Student: Which surface of the target, proteasome assembly chaperone 2 from Euphyllophyta, does this 91-residue minibinder cover?

Target: MEITLEEEGRSLSADCSTLLLPGLSIGNVGQLAIDLLISSTGARRIGYLDEPSVLPCVGNDAYGPAPEGDLALPLEAYESPSYALSLFQQRSPVIKGMMIEFAKNLAHFASSIGKKHVVILSSLDSGRRKTIDASSNIQIYYISSASDDGTDNDCEKLGWKRLEEYDPSQRRWKYLNYLAEGNPIQEDVFTYDDELVDDDYFPGLPFAALFSCCKAKGMRVTCLLGYCSEGDNISDSFQLAEAACRLLGLSPDKFCGNGHGGWILPLSWRTVYGPPPDMSLF

Starting binder: MSLLDNVAVLLLIDKKTGDIEPYFPDMDNPKESYKELKKLVKEAYESGEYAVNTVSEDELKEVIKNAPEEQKEKLQEVLDKLKEYKDLRIN

Folding the sequences together gives this model.
Amino acid sequence: MEITLEEEGRSLSADCSTLLLPGLSIGNVGQLAIDLLISSTGARRIGYLDEPSVLPCVGNDAYGPAPEGDLALPLEAYESPSYALSLFQQRSPVIKGMMIEFAKNLAHFASSIGKKHVVILSSLDSGRRKTIDASSNIQIYYISSASDDGTDNDCEKLGWKRLEEYDPSQRRWKYLNYLAEGNPIQEDVFTYDDELVDDDYFPGLPFAALFSCCKAKGMRVTCLLGYCSEGDNISDSFQLAEAACRLLGLSPDKFCGNGHGGWILPLSWRTVYGPPPDMSLF
Amino acid sequence: MSLLDNVAVLLLIDKKTGDIEPYFPDMDNPKESYKELKKLVKEAYESGEYAVNTVSEDELKEVIKNAPEEQKEKLQEVLDKLKEYKDLRIN
């Protein structure tokens, strides 16, 4: 993984020691939350990441009006120096079978540029939520590198619940950690017990690979997770972005947004809540 | 709202002739392709002779509908390629 800087002579800020990024998942809630944080913190794109495991694409600039906006690229690097934040936005999926390679490359790069705390924003399929949890008003689940079992007292004080399905002694989590430490993929693992169990869902998600690989590099790592379904995920993305702010001691009312509790909405959200794209240019 | 809903194709539109030239990343050389596309957009914008637009799948369908007949086959091939990229996400 290599960065191409947007401007010659610019460098990465050493003061931006916290990295926010999405774990791609149902409803794109993590991606939407990162876009909301980029817009609201006034973060600037400092470059884009060349990563062979991410599918090549181009897209609309989420923050500028077309056609005068810059191109959106598959993996983008942003900085908000005022808040000492770095943000990576992933706009394109990982190529099938390359999730561990991606997560290892990202963790190596983040470590090499001096990131000390990695915060991963992701979502979980609401069909997987336990009935007892659904009755509890818990909106945010987490796992953290603060303890071997994923517990973090700061997250507990914020009213969040540790994801109980995180179990580093469980075979699938153990194998993920084995791979995250730089060990080769073992095809013999496909000859393990052919019965699928429900606990295989969570370690198979992108957030889990990112968590395990960043932890293996010795960084502090926190995953913030919300249950959602396919549909309108804008509300879920606000909750996840707000959770990230609470974790980091940021106050959304200080972001200076009009009429949205301080939030500054990305222009890309206008296709859902604003006028349609201007087709008159054709 | 999926990640690939933001996947687009770049259109360069000659303001005098209305000719449409579509651009998409080279899958075999994406790093250099991004540099070339960013340079192309900058030069086209600074010249004042071209409109630059990035369009989604649905927007591209509408562009094809309204495009000159001689351009429709080329634009349809780009639409088919865009759909192929989206299918790679699922599988």

Tutor: Mostly loops, including the target's Leu55 to Asn60, Pro67 to Pro74 and Pro93 to Lys96, plus its tail ending at Phe282. All structures and binding effects here are computed predictions rather than measurements.

Student: Should the first step, lysine in place of the binder's Arg89, go into affinity maturation?

Tutor: It is optional; predicted binding seems unaffected. Arginine rests against target Pro93, whereas lysine meets Leu55, apparently an even trade. The starting binder remains the working design.

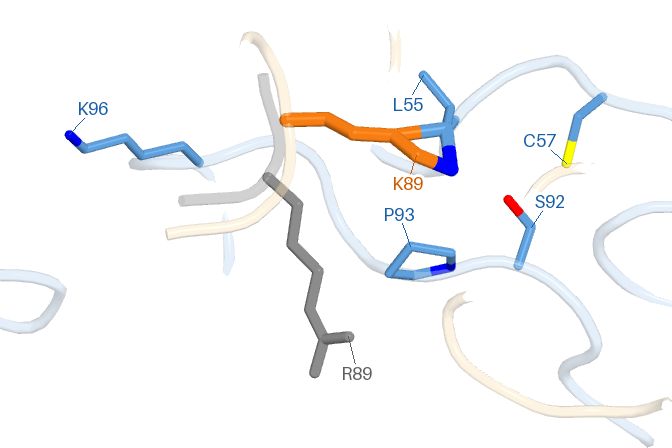
Lysine (orange) in place of Arg89 (gray, overlaid), near target Leu55 and Pro93 (blue). Throughout, dashed lines are the polar contacts of just the one model drawn; some don't hold up in repeat predictions, and the text doesn't count them.

Student: Does methionine in place of both Pro25 and Val52 help or hurt?

Tutor: It hurts, by prediction. Pro25 lies against target Cys57 and Val58, and Val52 grazes target Pro67. The variant has no reliable pose, and neither change can be blamed alone.

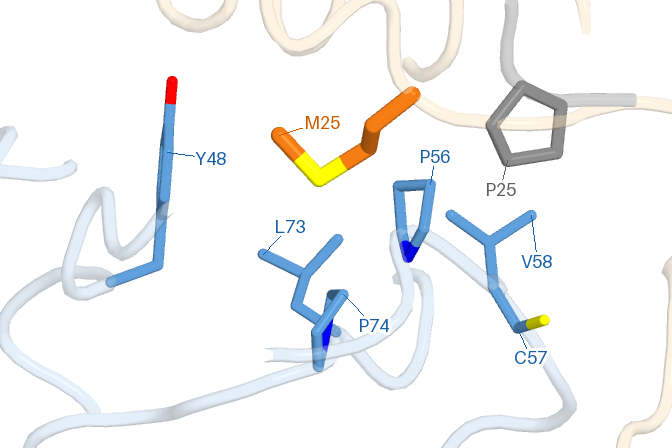
Methionine in place of Pro25, near target Pro56, Cys57 and Val58.

Student: Is valine in place of Leu37 deleterious to binding?

Tutor: Yes, it is predicted to be. Leu37, in the first helix, only just reaches target Val58 and Leu71. The shorter valine may fall short of them, but its modelled position is too uncertain to tell.

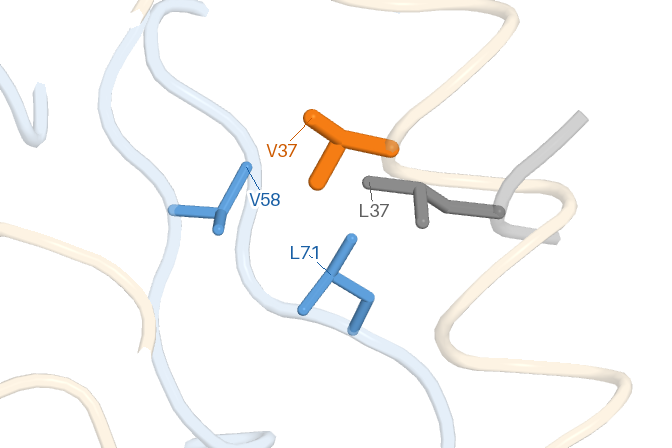
Valine in place of Leu37, near target Val58 and Leu71.

Student: Should isoleucine in place of Leu10 go forward?

Tutor: It is optional; computed binding is about the same. This first-strand position goes from brushing target Leu71 to sitting against both Val58 and Leu71. The added contact brings no clear benefit, so leucine stays.

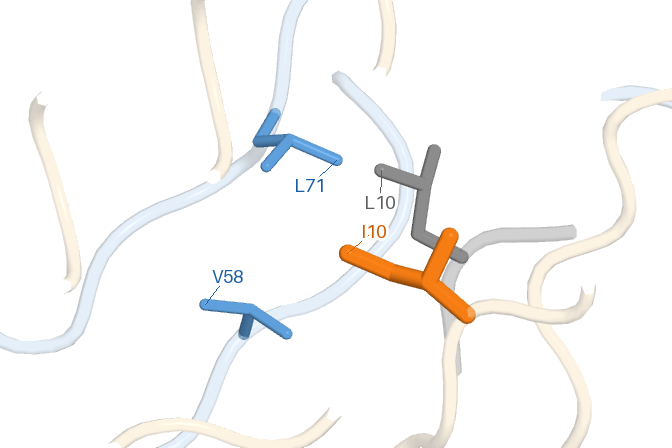
Isoleucine in place of Leu10, near target Val58 and Leu71.

Student: Does methionine in place of Val63 help or hurt?

Tutor: Neither, in the model. From the second helix, valine touches target Met279 and Phe282, while methionine touches Pro277 and Met279. One nonpolar contact replaces another, and valine stays.

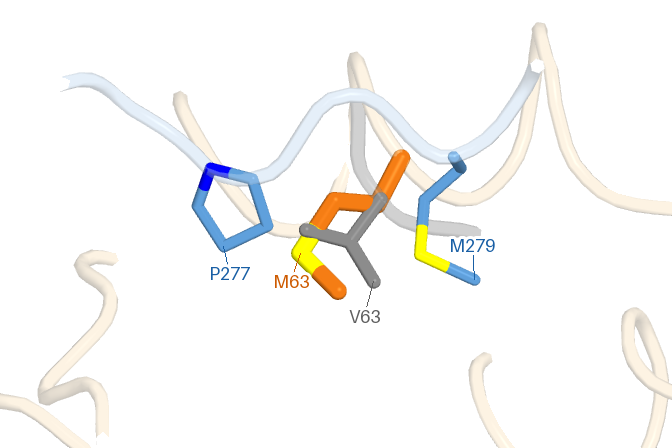
Methionine in place of Val63, overlaid, near target Pro277 and Met279.

Student: Is tyrosine in place of Lys38 deleterious?

Tutor: Yes, predicted binding weakens. Lys38, in the first helix, forms salt bridges with target Glu6 and Asp70, despite the target's positive Arg45 nearby. Losing that pairing is a plausible cause, though the variant cannot be placed reliably.

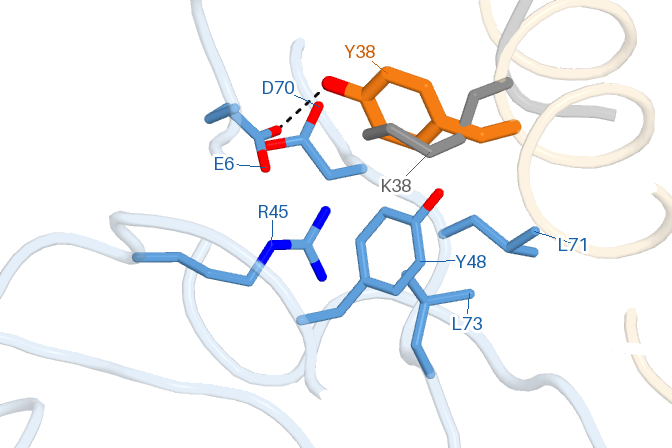
Tyrosine in place of Lys38, near target Glu6, Arg45 and Asp70.

Student: Should tyrosine in place of Lys35, with valine in place of Leu37, be adopted?

Tutor: No; the pair seems to undermine predicted binding. Lys35 skims target Thr4 and Tyr48, and the variant's contacts are uncertain. Val37 is already unfavorable alone, so this step says little about tyrosine.

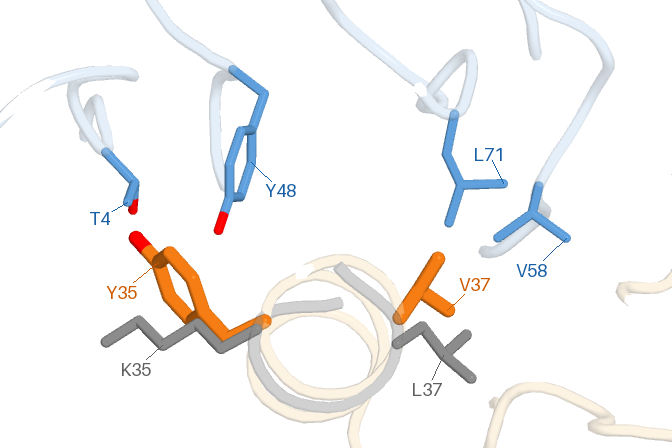
Tyrosine in place of Lys35 and valine in place of Leu37, laid onto the earlier pose near target Thr4, Tyr48, Val58 and Leu71.

Student: Does tyrosine in place of Val52, with glutamate in place of Ile90, help or hurt?

Tutor: It helps predicted binding, and both enter the working design. Ile90, in the closing loop, has no steady target contact. Glu90 lies against target Val94 and Lys96 and hydrogen-bonds to the backbones of Val94 and Gly97. In the third strand, Tyr52 trades a light touch on target Pro67 for light touches on Asp61, Gly69 and Asp70. Binder Asn53 and Leu88 also gain hydrogen bonds. The loop looks better anchored, but neither change is tested alone.

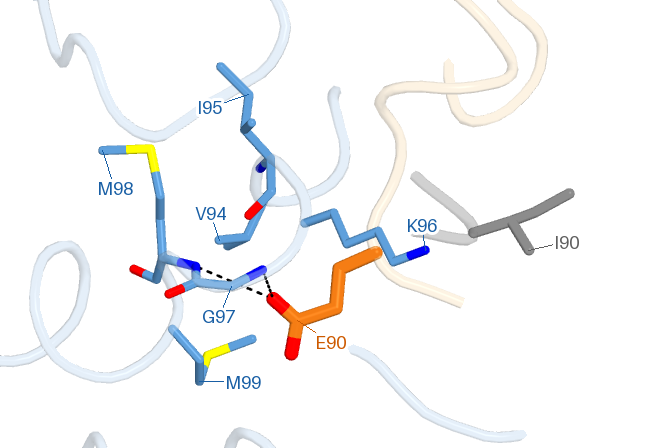
Glutamate in place of Ile90, overlaid, near target Val94, Lys96 and Gly97.

Student: Is methionine in place of Asn53, with histidine in place of Arg89, deleterious?

Tutor: No, the pair is computed to be neutral, and it is left out. Met53 exchanges a hydrogen bond to target Asn60 for contact with Pro277, Asp278 and Phe282. His89 gives up target Pro93 and only grazes Leu55. Gains and losses may cancel.

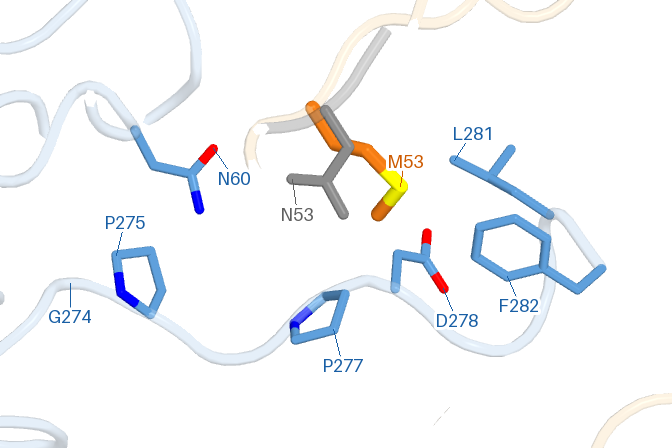
Methionine in place of Asn53, near target Asn60, Pro277, Asp278 and Phe282.

Student: Should valine in place of Arg89 go into the next round?

Tutor: Yes; it seems to boost predicted binding, and it joins the working design. Valine keeps target Pro93 and adds Leu55, which binder Tyr85 now meets too. A compact nonpolar side chain probably suits this hydrophobic pair, whereas arginine, lysine and histidine each reach only one member.

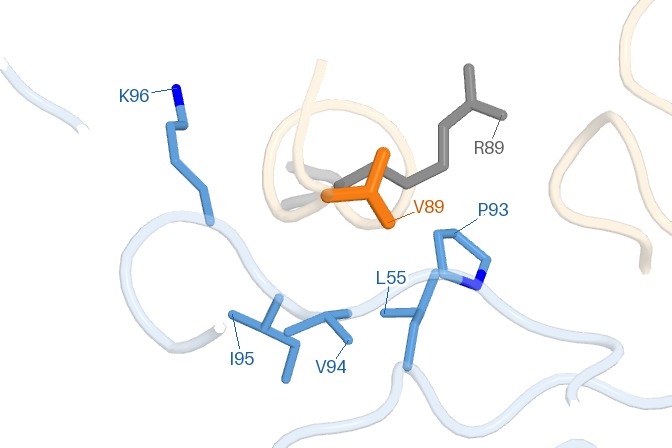
Valine in place of Arg89, near target Leu55 and Pro93.

Student: Does glutamate in place of that Val89 help or hurt?

Tutor: It hurts modelled binding. Glutamate keeps target Pro93 but loses Leu55, as do binder Val7, Met27 and Tyr85. A carboxylate is costly to bury, which may disturb this nonpolar cluster.

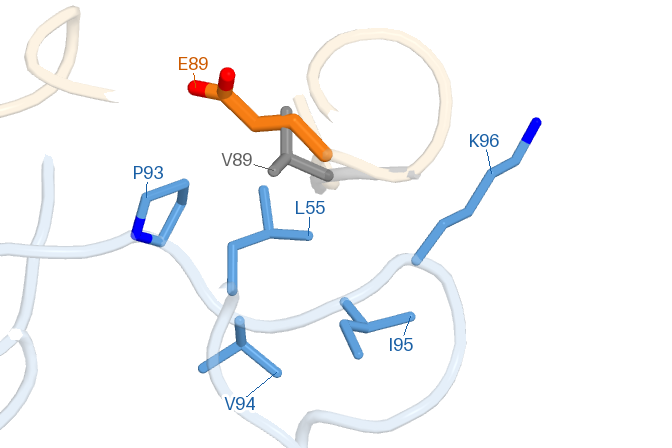
Glutamate in place of Val89, near target Leu55 and Pro93.

Student: Is lysine in place of Tyr45 deleterious?

Tutor: Yes, binding is expected to weaken. Tyr45, in the first helix, covers target Pro67, Glu68 and Gly69 and hydrogen-bonds to the Pro67 backbone. Lysine offers only a hydrogen bond to the Glu68 backbone, suggesting that the broad ring matters.

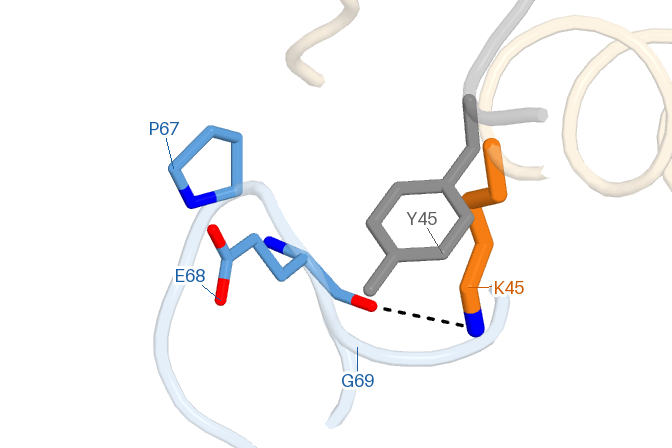
Lysine in place of Tyr45, near target Pro67, Glu68 and Gly69.

Student: Should lysine in place of Tyr45 go forward alongside aspartate in place of Glu59?

Tutor: No; together they seem to lower computed binding. Lys45 touches target Glu68 and hydrogen-bonds to the backbone there and at Gly69, but still misses Pro67. In the second helix, Asp59 meets target Pro277 where glutamate skims Gly274 and Pro276. That apparently cannot make up for the ring.

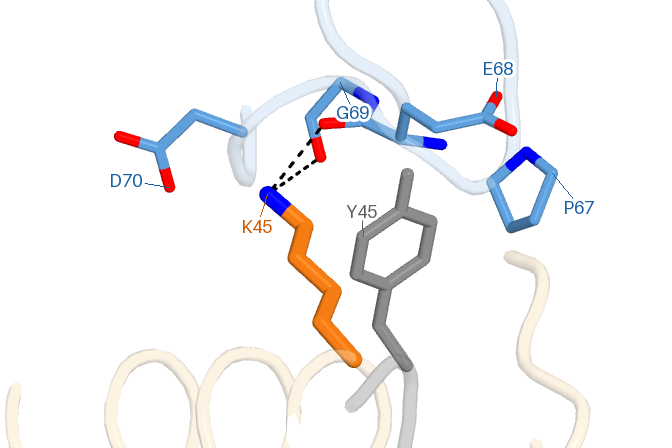
Lysine in place of Tyr45, near target Pro67 through Asp70.

Student: Does tyrosine in place of Lys31, with histidine in place of Val41, help or hurt?

Tutor: It hurts predicted binding greatly. Both sit in the first helix. Tyr31 loses the salt bridge to target Glu2 and hydrogen-bonds to Thr4. Val41 nestles against target Gly69, Asp70 and Leu71; histidine keeps the last two and hydrogen-bonds to the Gly69 backbone, while binder Tyr45 loses Gly69. Crowding or lost charge pairing could contribute, but this step cannot separate them.

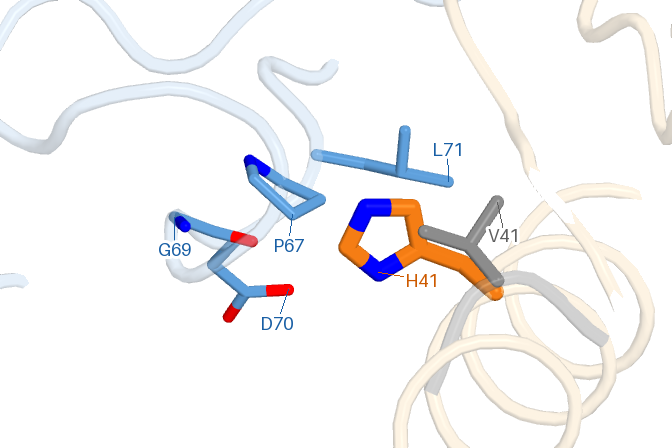
Histidine in place of Val41, near target Gly69, Asp70 and Leu71.

Student: Is phenylalanine in place of Lys38 deleterious?

Tutor: Yes, according to the prediction. The ring settles against target Leu71 and Leu73 but forfeits the salt bridges to Glu6 and Asp70. Both aromatic replacements fare worse, which suggests that the positive charge matters.

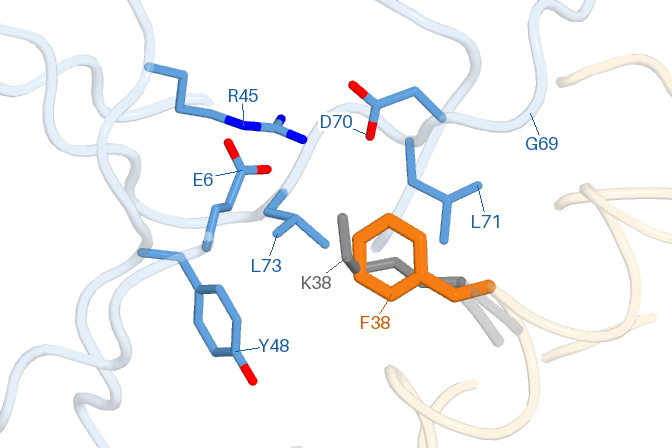
Phenylalanine in place of Lys38, near target Glu6, Asp70, Leu71 and Leu73.

Student: Should arginine in place of Ala8 be taken up?

Tutor: Yes; it seems to strengthen predicted binding and enters the working design. In this loop, alanine brushes target Cys57 and Val58, and arginine extends that faint contact to Gly59 and Asn60. Binder Met1 also gains contacts, including a backbone hydrogen bond with target Gly231. Arginine's own contacts do not clearly explain the gain.

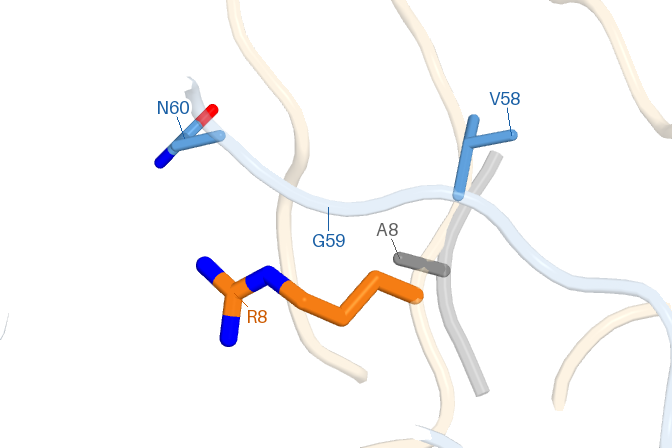
Arginine in place of Ala8, near target Val58, Gly59 and Asn60.

Student: Which design ranks best overall?

Tutor: The one carrying Arg8, Tyr52, Val89 and Glu90, which is predicted to bind far better than the start, with a confidently modelled interface.

Its sequence: MSLLDNVRVLLLIDKKTGDIEPYFPDMDNPKESYKELKKLVKEAYESGEYAYNTVSEDELKEVIKNAPEEQKEKLQEVLDKLKEYKDLVEN

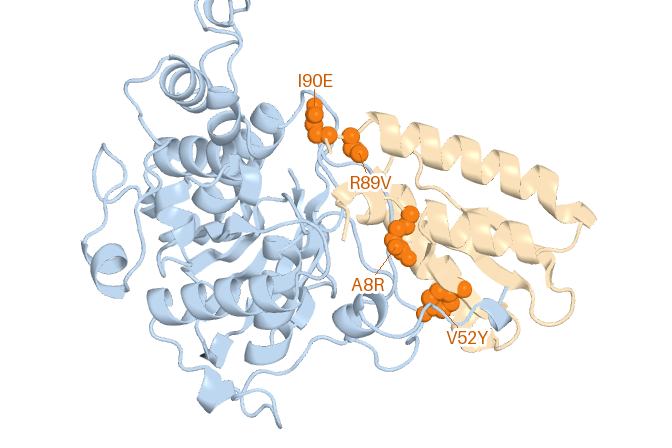
The whole final complex, with the target pale blue, the binder pale orange and the changed side chains as orange spheres.

Student: So what does this target want from a binder?

Tutor: The predictions favor a first helix with positive Lys38 for target Glu6 and Asp70, leucine's reach at 37, and aromatic Tyr45 across target Pro67 to Gly69. They favor compact, nonpolar Val89 against target Leu55 and Pro93, along with Arg8 and the pair of Tyr52 and Glu90. Binder Tyr34 also packs broadly, and Leu11 and Ile13 meet target Phe282, though no step tests these three.

They disfavor aromatics at binder position 38, valine at 37, lysine at 45 and glutamate at 89, as well as Met25 with Met52 and, especially, Tyr31 with His41.